Side-chain replacements in a minibinder against a bacterial ArsR-type protein

The starting design is a 65-residue, three-helix minibinder that lies against a largely helical surface of its target, a bacterial HTH arsR-type domain-containing protein. All structures and changes in binding described here are computed, not measured.

Target sequence: MHAFDVLGDPVRRRILELLASGERSAGDVGSTVQAEFGITQSAVSQHLKVLRSNGFVQVRPEGTRRVYAVVPDPLQEIDAWLDHFRRFWEPHLDALSTELARGKRERRLQEEEDHDRPQL

Starting design: SNPTLNVVRIMDRVAEFKAKLTEAERQETVAEIRRALDRYRAPGSGAPRVAIDFLEFLLKFFAAQ

Structure prediction before any mutation:
Amino acid sequence: MHAFDVLGDPVRRRILELLASGERSAGDVGSTVQAEFGITQSAVSQHLKVLRSNGFVQVRPEGTRRVYAVVPDPLQEIDAWLDHFRRFWEPHLDALSTELARGKRERRLQEEEDHDRPQL
Amino acid sequence: SNPTLNVVRIMDRVAEFKAKLTEAERQETVAEIRRALDRYRAPGSGAPRVAIDFLEFLLKFFAAQ
Repeated sequence: MHAFDVLGDPVRRRILELLASGERSAGDVGSTVQAEFGITQSAVSQHLKVLRSNGFVQVRPEGTRRVYAVVPDPLQEIDAWLDHFRRFWEPHLDALSTELARGKRERRLQEEEDHDRPQL
Repeated sequence: SNPTLNVVRIMDRVAEFKAKLTEAERQETVAEIRRALDRYRAPGSGAPRVAIDFLEFLLKFFAAQ
């Protein structure tokens, strides 16, 4: 699975956000994510498996608990790549917003042209 | 400063933008991403591979309903 495909899911992004400030137990992540997204424990467990299988999180035993943490290397690499080439990608996020606004303006202008047509 | 949060925030903003689009606006966004991708693939653009990879992801992401 491509790294951006893994990060394309909002539940997986929220799990990473929760773990960004430190380790959390599987139970803590599970209860938080279930409550916030209205999904089952089985669904949360599947998201954690996808993150682990793709190298974004790791799990270790701590007594009777399982503790999840971010594996920093993949996200550091993605962040560094995006930051290093910021001049190429950041304007495109802004440009997408600008082009959408331009498209809305163009549609409004088209509608105004139609209203200006002479009626017989 | 926090690479995890930086990446999550960029992806969250992209997803939030998509979620607010009508079907027509989504199709228009796909067309704009395709035009940007064409510019980046052009000889002499100087675009790095990761920038092309990100635009290819965006094209697929916005093309999905």

The binder's first helix supplies most of the interface. Its T4, V7, I10 and M11 cover a hydrophobic stretch that includes target F4, L7, L16, L75, I78 and L82. Alongside, binder N2 and N6 hydrogen-bond to the target's A20 backbone and D79, respectively, and binder D12 forms a salt bridge with target R13. The second helix reaches target H92, L100 and R107, while the third sets two phenylalanines, F54 and F57, against target F4. Each mutant is made from, and compared with, the best design up to that point, called the working design.

(1) The V7->I/F57->Q mutant is predicted to bind far less strongly. In the starting design, binder V7 nestles among target L75, I78 and D79, and binder F57 covers target F4 and G8. The mutant cannot be placed reliably, so its contacts are unknown. Crowding at position 7 and loss of the ring at 57 are both plausible causes.

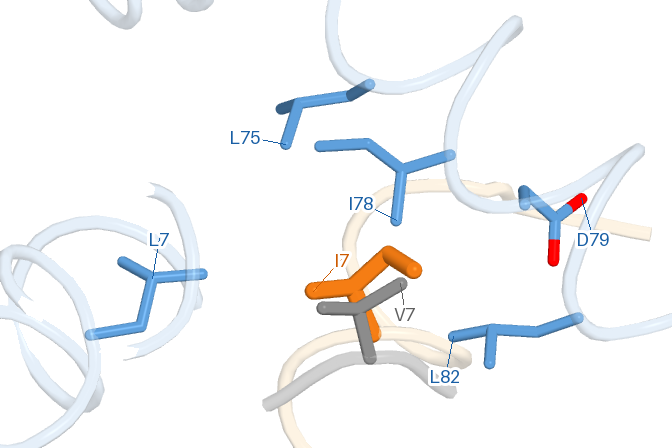
V7->I beside target L75, I78 and D79, with the old side chain in gray, the new one in orange and target residues in blue. In every panel, a dashed line is a polar contact in that particular model; the text follows the consensus of the predictions, so the two can differ.

(2) The M11->Q mutant shows poorer predicted binding. Binder M11 rests against target F4, L7 and R13, whereas glutamine only grazes F4, G8 and R13, and the binder sits differently. The two side chains are similar in length, which suggests that the polar amide is a poor substitute for methionine in this greasy site.

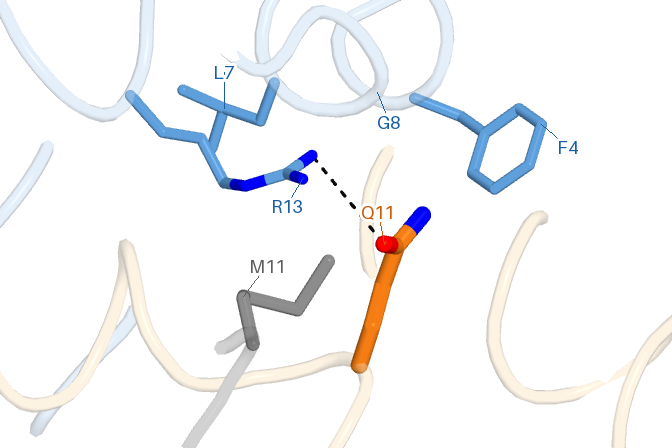
M11->Q with target F4, L7, G8 and R13.

(3) In terms of predicted binding, N6->Y/F57->H makes the binder inferior to the working design. Binder Y6 hydrogen-bonds to target D79 through its backbone and reaches target L82 and W89, but binder N2 loses its bond to target A20. Binder H57 keeps target F4 and gives up G8. The added contacts apparently fail to offset the losses, though neither replacement can be blamed alone.

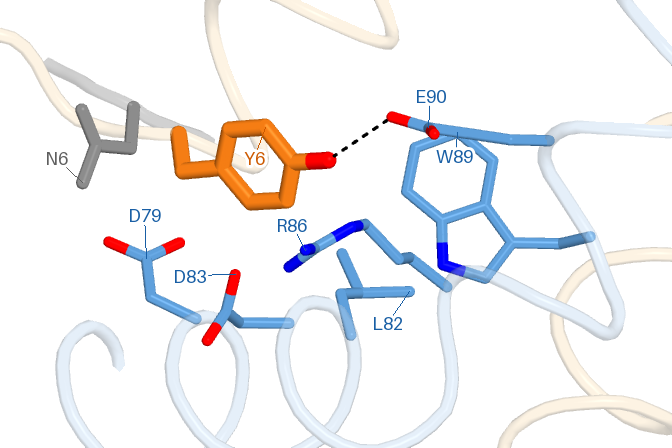
N6->Y with target D79, L82 and W89.

(4) The I33->R/K60->H mutant is expected to bind much less strongly. Binder K60 forms a salt bridge with target D5, which the shorter, mostly neutral histidine is unlikely to reproduce. Binder I33 has no consistent target contact, so a charge there might instead disturb the binder's own helices. No dependable complex emerges to distinguish these explanations.

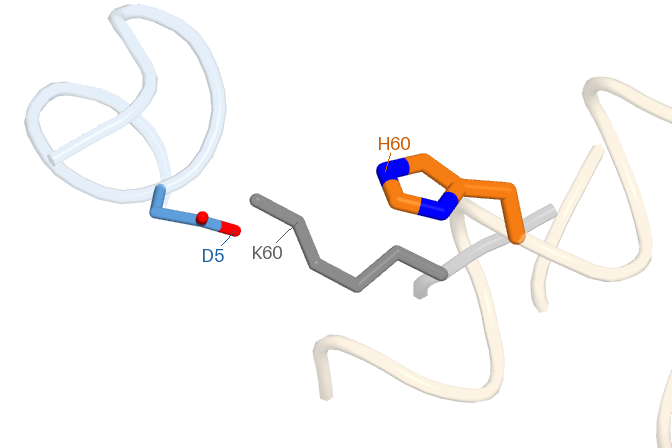
K60->H with target D5.

(5) The Y40->A mutant shows better predicted binding. On the binder's second helix, Y40 leans on target H92, while A40 meets target W89. Binder R39 now hydrogen-bonds to target H92, and binder E32 reaches target L96. Removing the large ring seems to let neighbouring side chains settle against the target. This mutant becomes the working design.

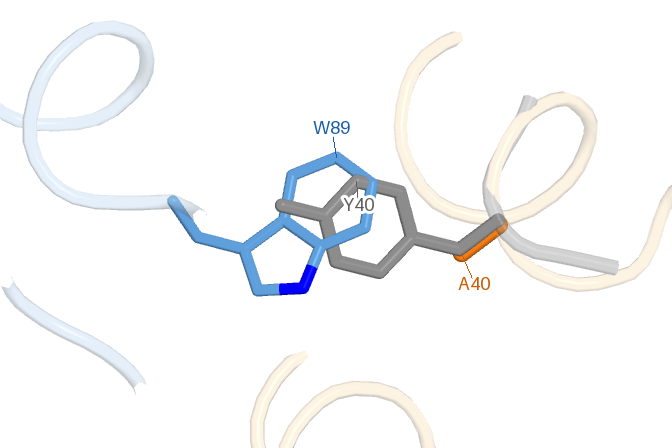
Y40->A near target W89, with the old binder laid onto the new pose.

(6) For binding the target, F54->L/F57->H is predicted to be inferior to the working design. On the binder's third helix, L54 retains target F4 but trades F85 for W81. Binder H57 touches only target F4, where phenylalanine also reaches D5 and G8. Both new side chains offer less hydrophobic surface and may cover this aromatic patch less fully.

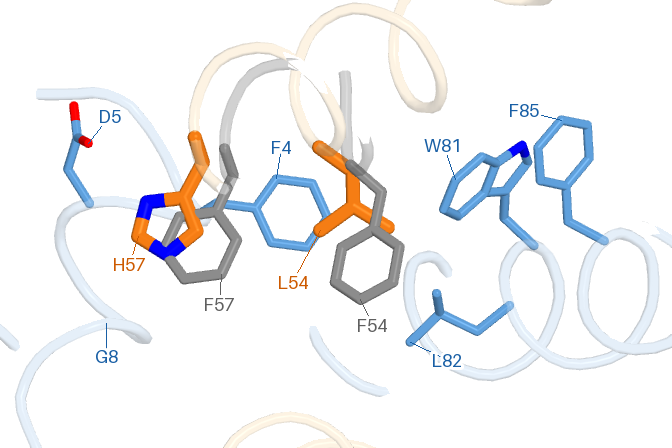
F54->L/F57->H with target F4, D5, G8, W81 and F85.

(7) The A47->V/P48->F mutant is predicted to bind less strongly. In the binder loop before the third helix, position 47 moves from target W89 to F88, and position 48 from target H84 to F85. Meanwhile the second helix loses its contacts with target H92, L96 and R107. A bulkier loop may hold that helix away from the surface.

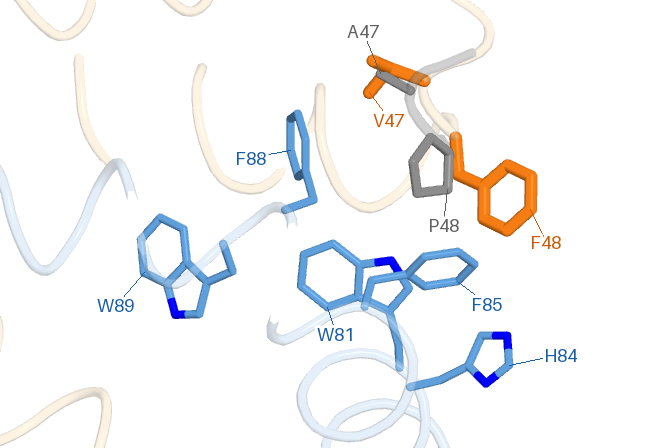
A47->V/P48->F with target H84, F85, F88 and W89.

(8) The P3->F/F17->Y mutant shows essentially unchanged binding in the prediction. Binder F3 adds target P72 and L75 to the proline's contacts with Q76 and D79, and binder position 17 moves from target S97 and L100 to L96 and E99. The repositioned binder gains a backbone hydrogen bond to target A20 but loses the bond to target H92. Gains and losses may cancel, and neither replacement is kept.

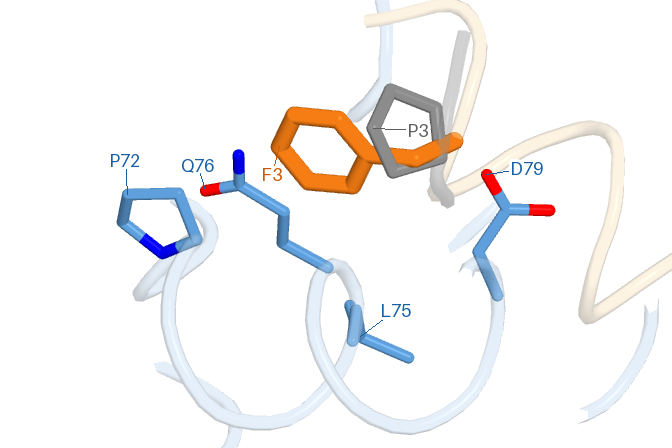
P3->F with target P72, L75, Q76 and D79.

(9) In modelled binding, M11->Y leaves the binder inferior to the working design. Tyrosine stays against target L7 and R13, adds G8 and hydrogen-bonds to the backbone of target F4. However, the neighbouring salt bridge from binder D12 to target R13 disappears, as do polar links to target H92 and R107. The rigid ring probably fits less readily than flexible methionine.

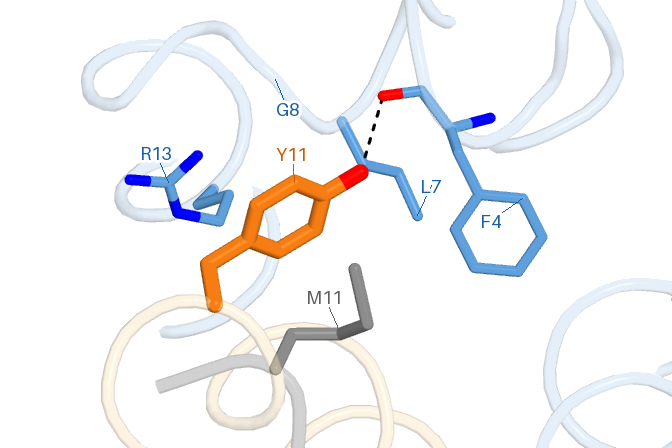
M11->Y with target F4, L7, G8 and R13.

(10) The M11->Q mutant, now made in the design carrying A40, is predicted to bind far less strongly. It has no reliable placement to compare with methionine's contacts at target F4, L7 and R13. The result agrees with mutant 2 and strengthens the inference that this site needs a nonpolar side chain.

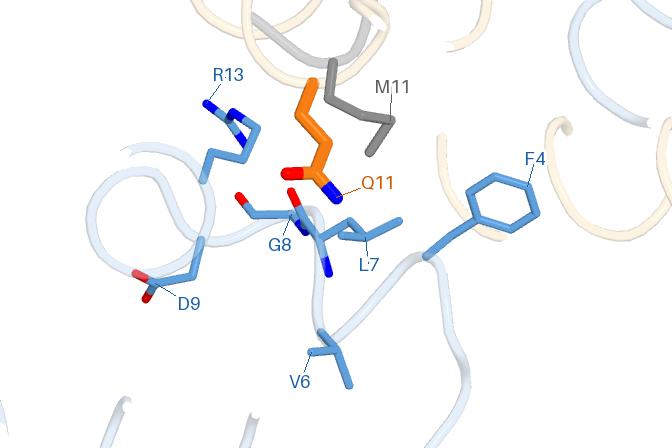
M11->Q near target F4, L7 and R13, with the mutant laid onto the earlier design's pose.

(11) The N6->R/F57->M mutant shows much poorer predicted binding. Binder R6 turns the hydrogen bond with target D79 into a salt bridge, and binder R9 gains another with target E17. Binder M57 keeps target F4 but loses D5 and G8, and binder D53 also leaves target F4. New charge pairs evidently do not guarantee a gain. The missing ring is a plausible cause, but its effect is not isolated.

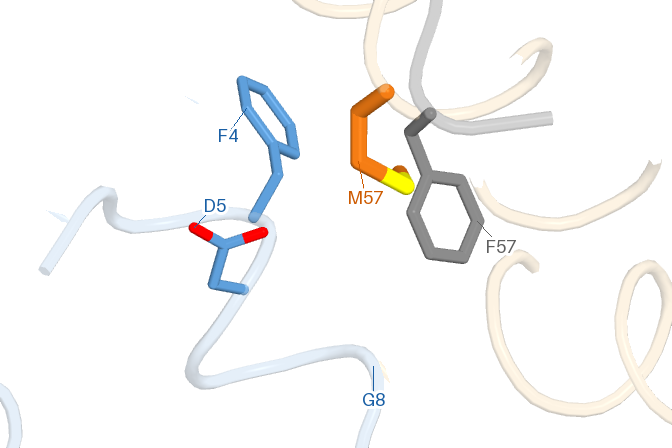
F57->M with target F4, D5 and G8.

(12) In terms of predicted binding, D12->H puts the binder on par with the working design. The salt bridge to target R13 gives way to a glancing contact, and links to target F85, H92 and R107 lapse. The binder's own R13 pairs with target E90 and D94, which may compensate. The working design retains D12.

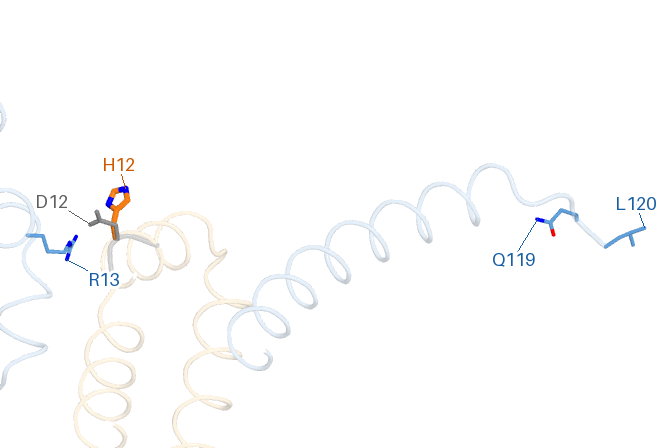
D12->H with target R13, Q119 and L120.

(13) The P48->S mutant is expected to bind about as strongly as the working design. Binder P48 lies against target H84, whereas serine hydrogen-bonds to target W81. Elsewhere, a salt bridge to target E90 appears and the links to target H92 and R107 are lost. This loop position seems to tolerate a small polar residue without benefit, and proline stays.

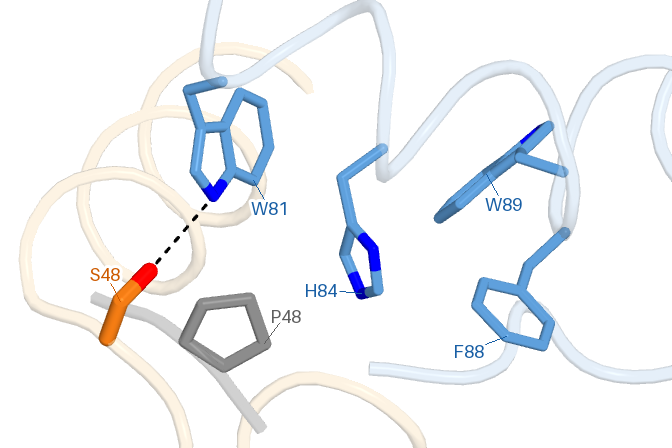
P48->S with target W81, H84, F88 and W89.

(14) The R13->A mutant shows better computed binding. Neither arginine nor alanine at this position in the binder's first helix touches the target consistently. The binder moves on the surface, and its E25 loses the salt bridge to target R107, so the contacts do not explain the gain. A13 joins A40 in the working design.

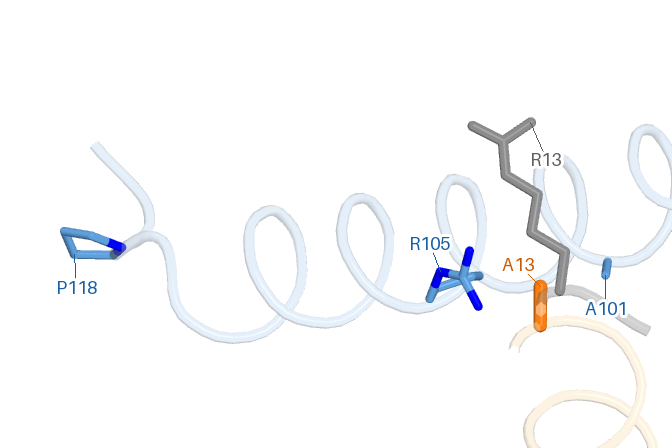
Binder R13->A with target A101, R105 and P118.

(15) For binding the target, I33->R is predicted to be far inferior to the working design. Binder I33 only brushes target L96, and arginine finds no lasting partner as the binder changes position. With so little direct contact at stake, the isoleucine more likely supports the binder's hydrophobic core. This replacement alone could account for the result of mutant 4.

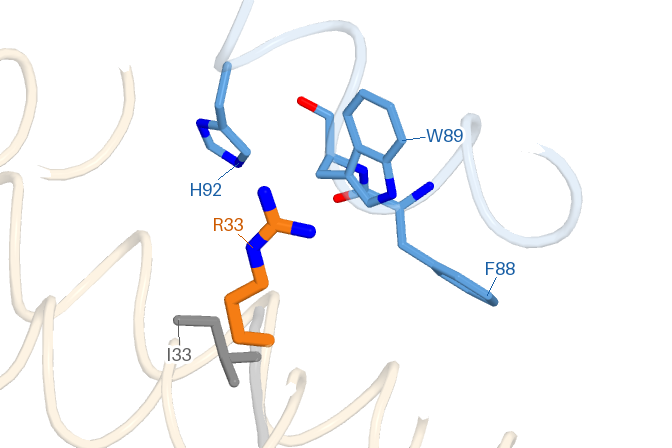
I33->R near target F88, W89 and H92, with the old binder laid onto the new pose.

(16) The E56->D/F57->Y mutant is predicted to bind more strongly. Binder E56 hardly reaches target H2, but in the adjusted complex D56 hydrogen-bonds to it, despite lying near the like charge of target D5. Binder Y57 preserves the six-membered ring and its contacts with target F4 and G8. The gain may reflect a new polar bond added to intact aromatic packing, though the two contributions cannot be separated. Both replacements are carried forward.

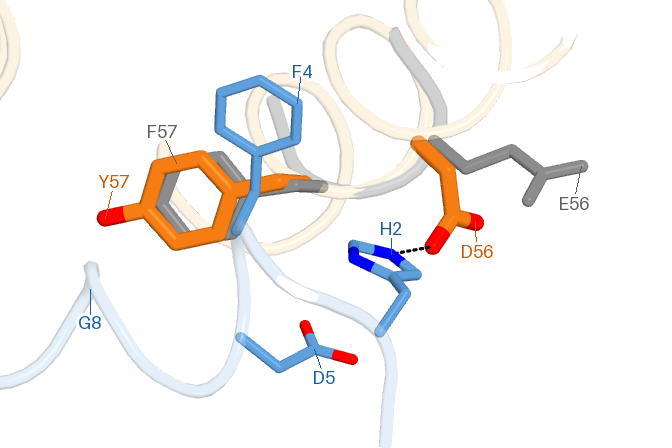
E56->D/F57->Y with target H2, F4, D5 and G8.

(17) The V7->M/P48->A mutant shows much poorer modelled binding. Binder M7 leaves the valine's site at target L75, I78 and D79 for F4, L7 and L82, and nearby binder residues lose contacts with target A20 and D79. Binder A48 gives up only a faint contact with target W81. Since serine is tolerated at 48, the longer side chain at 7 is the likelier cause.

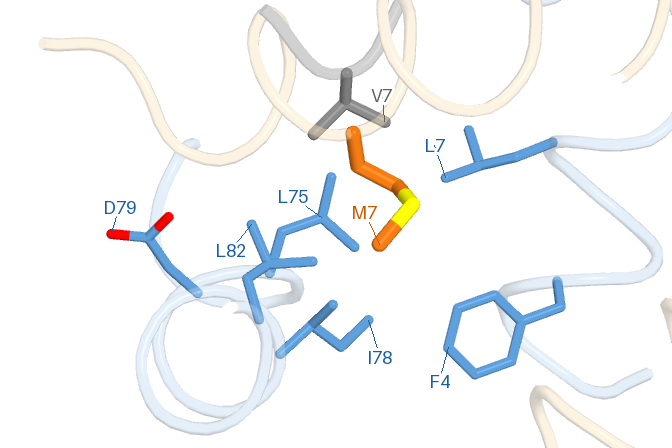
V7->M with target F4, L7, L75, I78, D79 and L82.

(18) In predicted binding, N2->F makes the binder inferior to the working design. Binder N2 hydrogen-bonds to the backbone of target A20, which a phenylalanine side chain cannot do, and the ring finds no stable contact of its own. The binder shifts and its S1 forms a backbone bond to target A20, apparently without making up the loss.

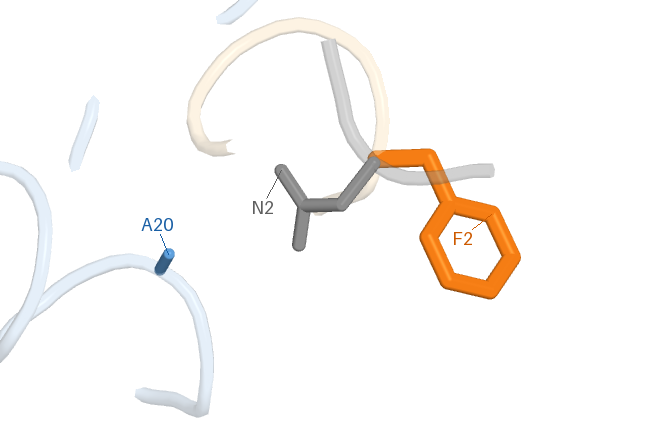
N2->F with target A20.

(19) The R35->K/R39->K mutant is predicted to bind about as strongly as the working design. Binder R35 skims target H92, while binder R39 hydrogen-bonds to it and forms a salt bridge with target E90. In the shifted complex neither lysine holds a target contact, which suggests that these polar links contribute little overall. The arginines are retained.

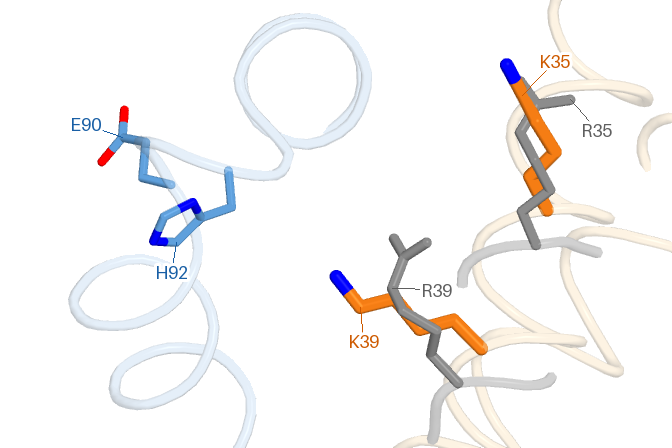
R35->K/R39->K with target E90 and H92.

The best design overall is mutant 16, which carries R13->A/Y40->A/E56->D/F57->Y relative to the start. It is predicted to bind far better than the starting design, and its interface is modelled with confidence.

Final design: SNPTLNVVRIMDAVAEFKAKLTEAERQETVAEIRRALDRARAPGSGAPRVAIDFLDYLLKFFAAQ

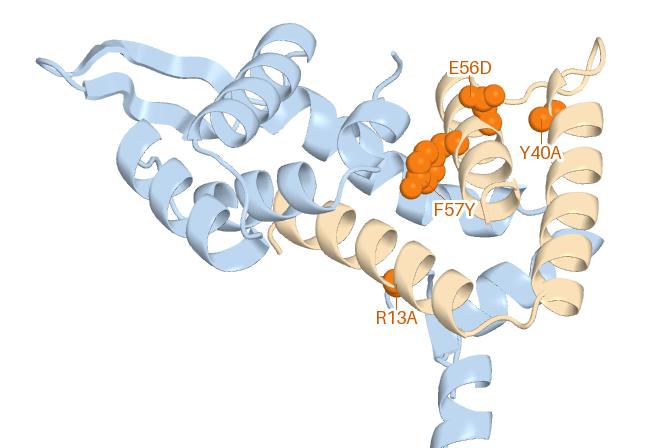
The final complex, with the target in pale blue, the binder in pale orange and the side chains that differ from the start as orange spheres.

The predictions favor a binder that covers the target's hydrophobic surface with closely fitted side chains. On the first helix, this means a compact valine at 7 against target L75 and I78, and a flexible, nonpolar methionine at 11 against target F4 and L7, preceded by an asparagine at 2 that bonds to the target backbone. On the third helix, they favor six-membered aromatic rings at 54 and 57 around target F4, with aspartate at 56 beside target H2. The evidence for binder positions 7, 54, 56 and 57 comes only from paired replacements.

Alanine is preferred to the original large residues at binder positions 13 and 40, while positions 12, 35, 39 and 48 allow some variation. The predictions argue against arginine in place of the hydrophobic I33, glutamine or tyrosine at 11, added bulk across the loop at 47 and 48, and new salt bridges gained alongside a loss of aromatic cover over target F4 and G8.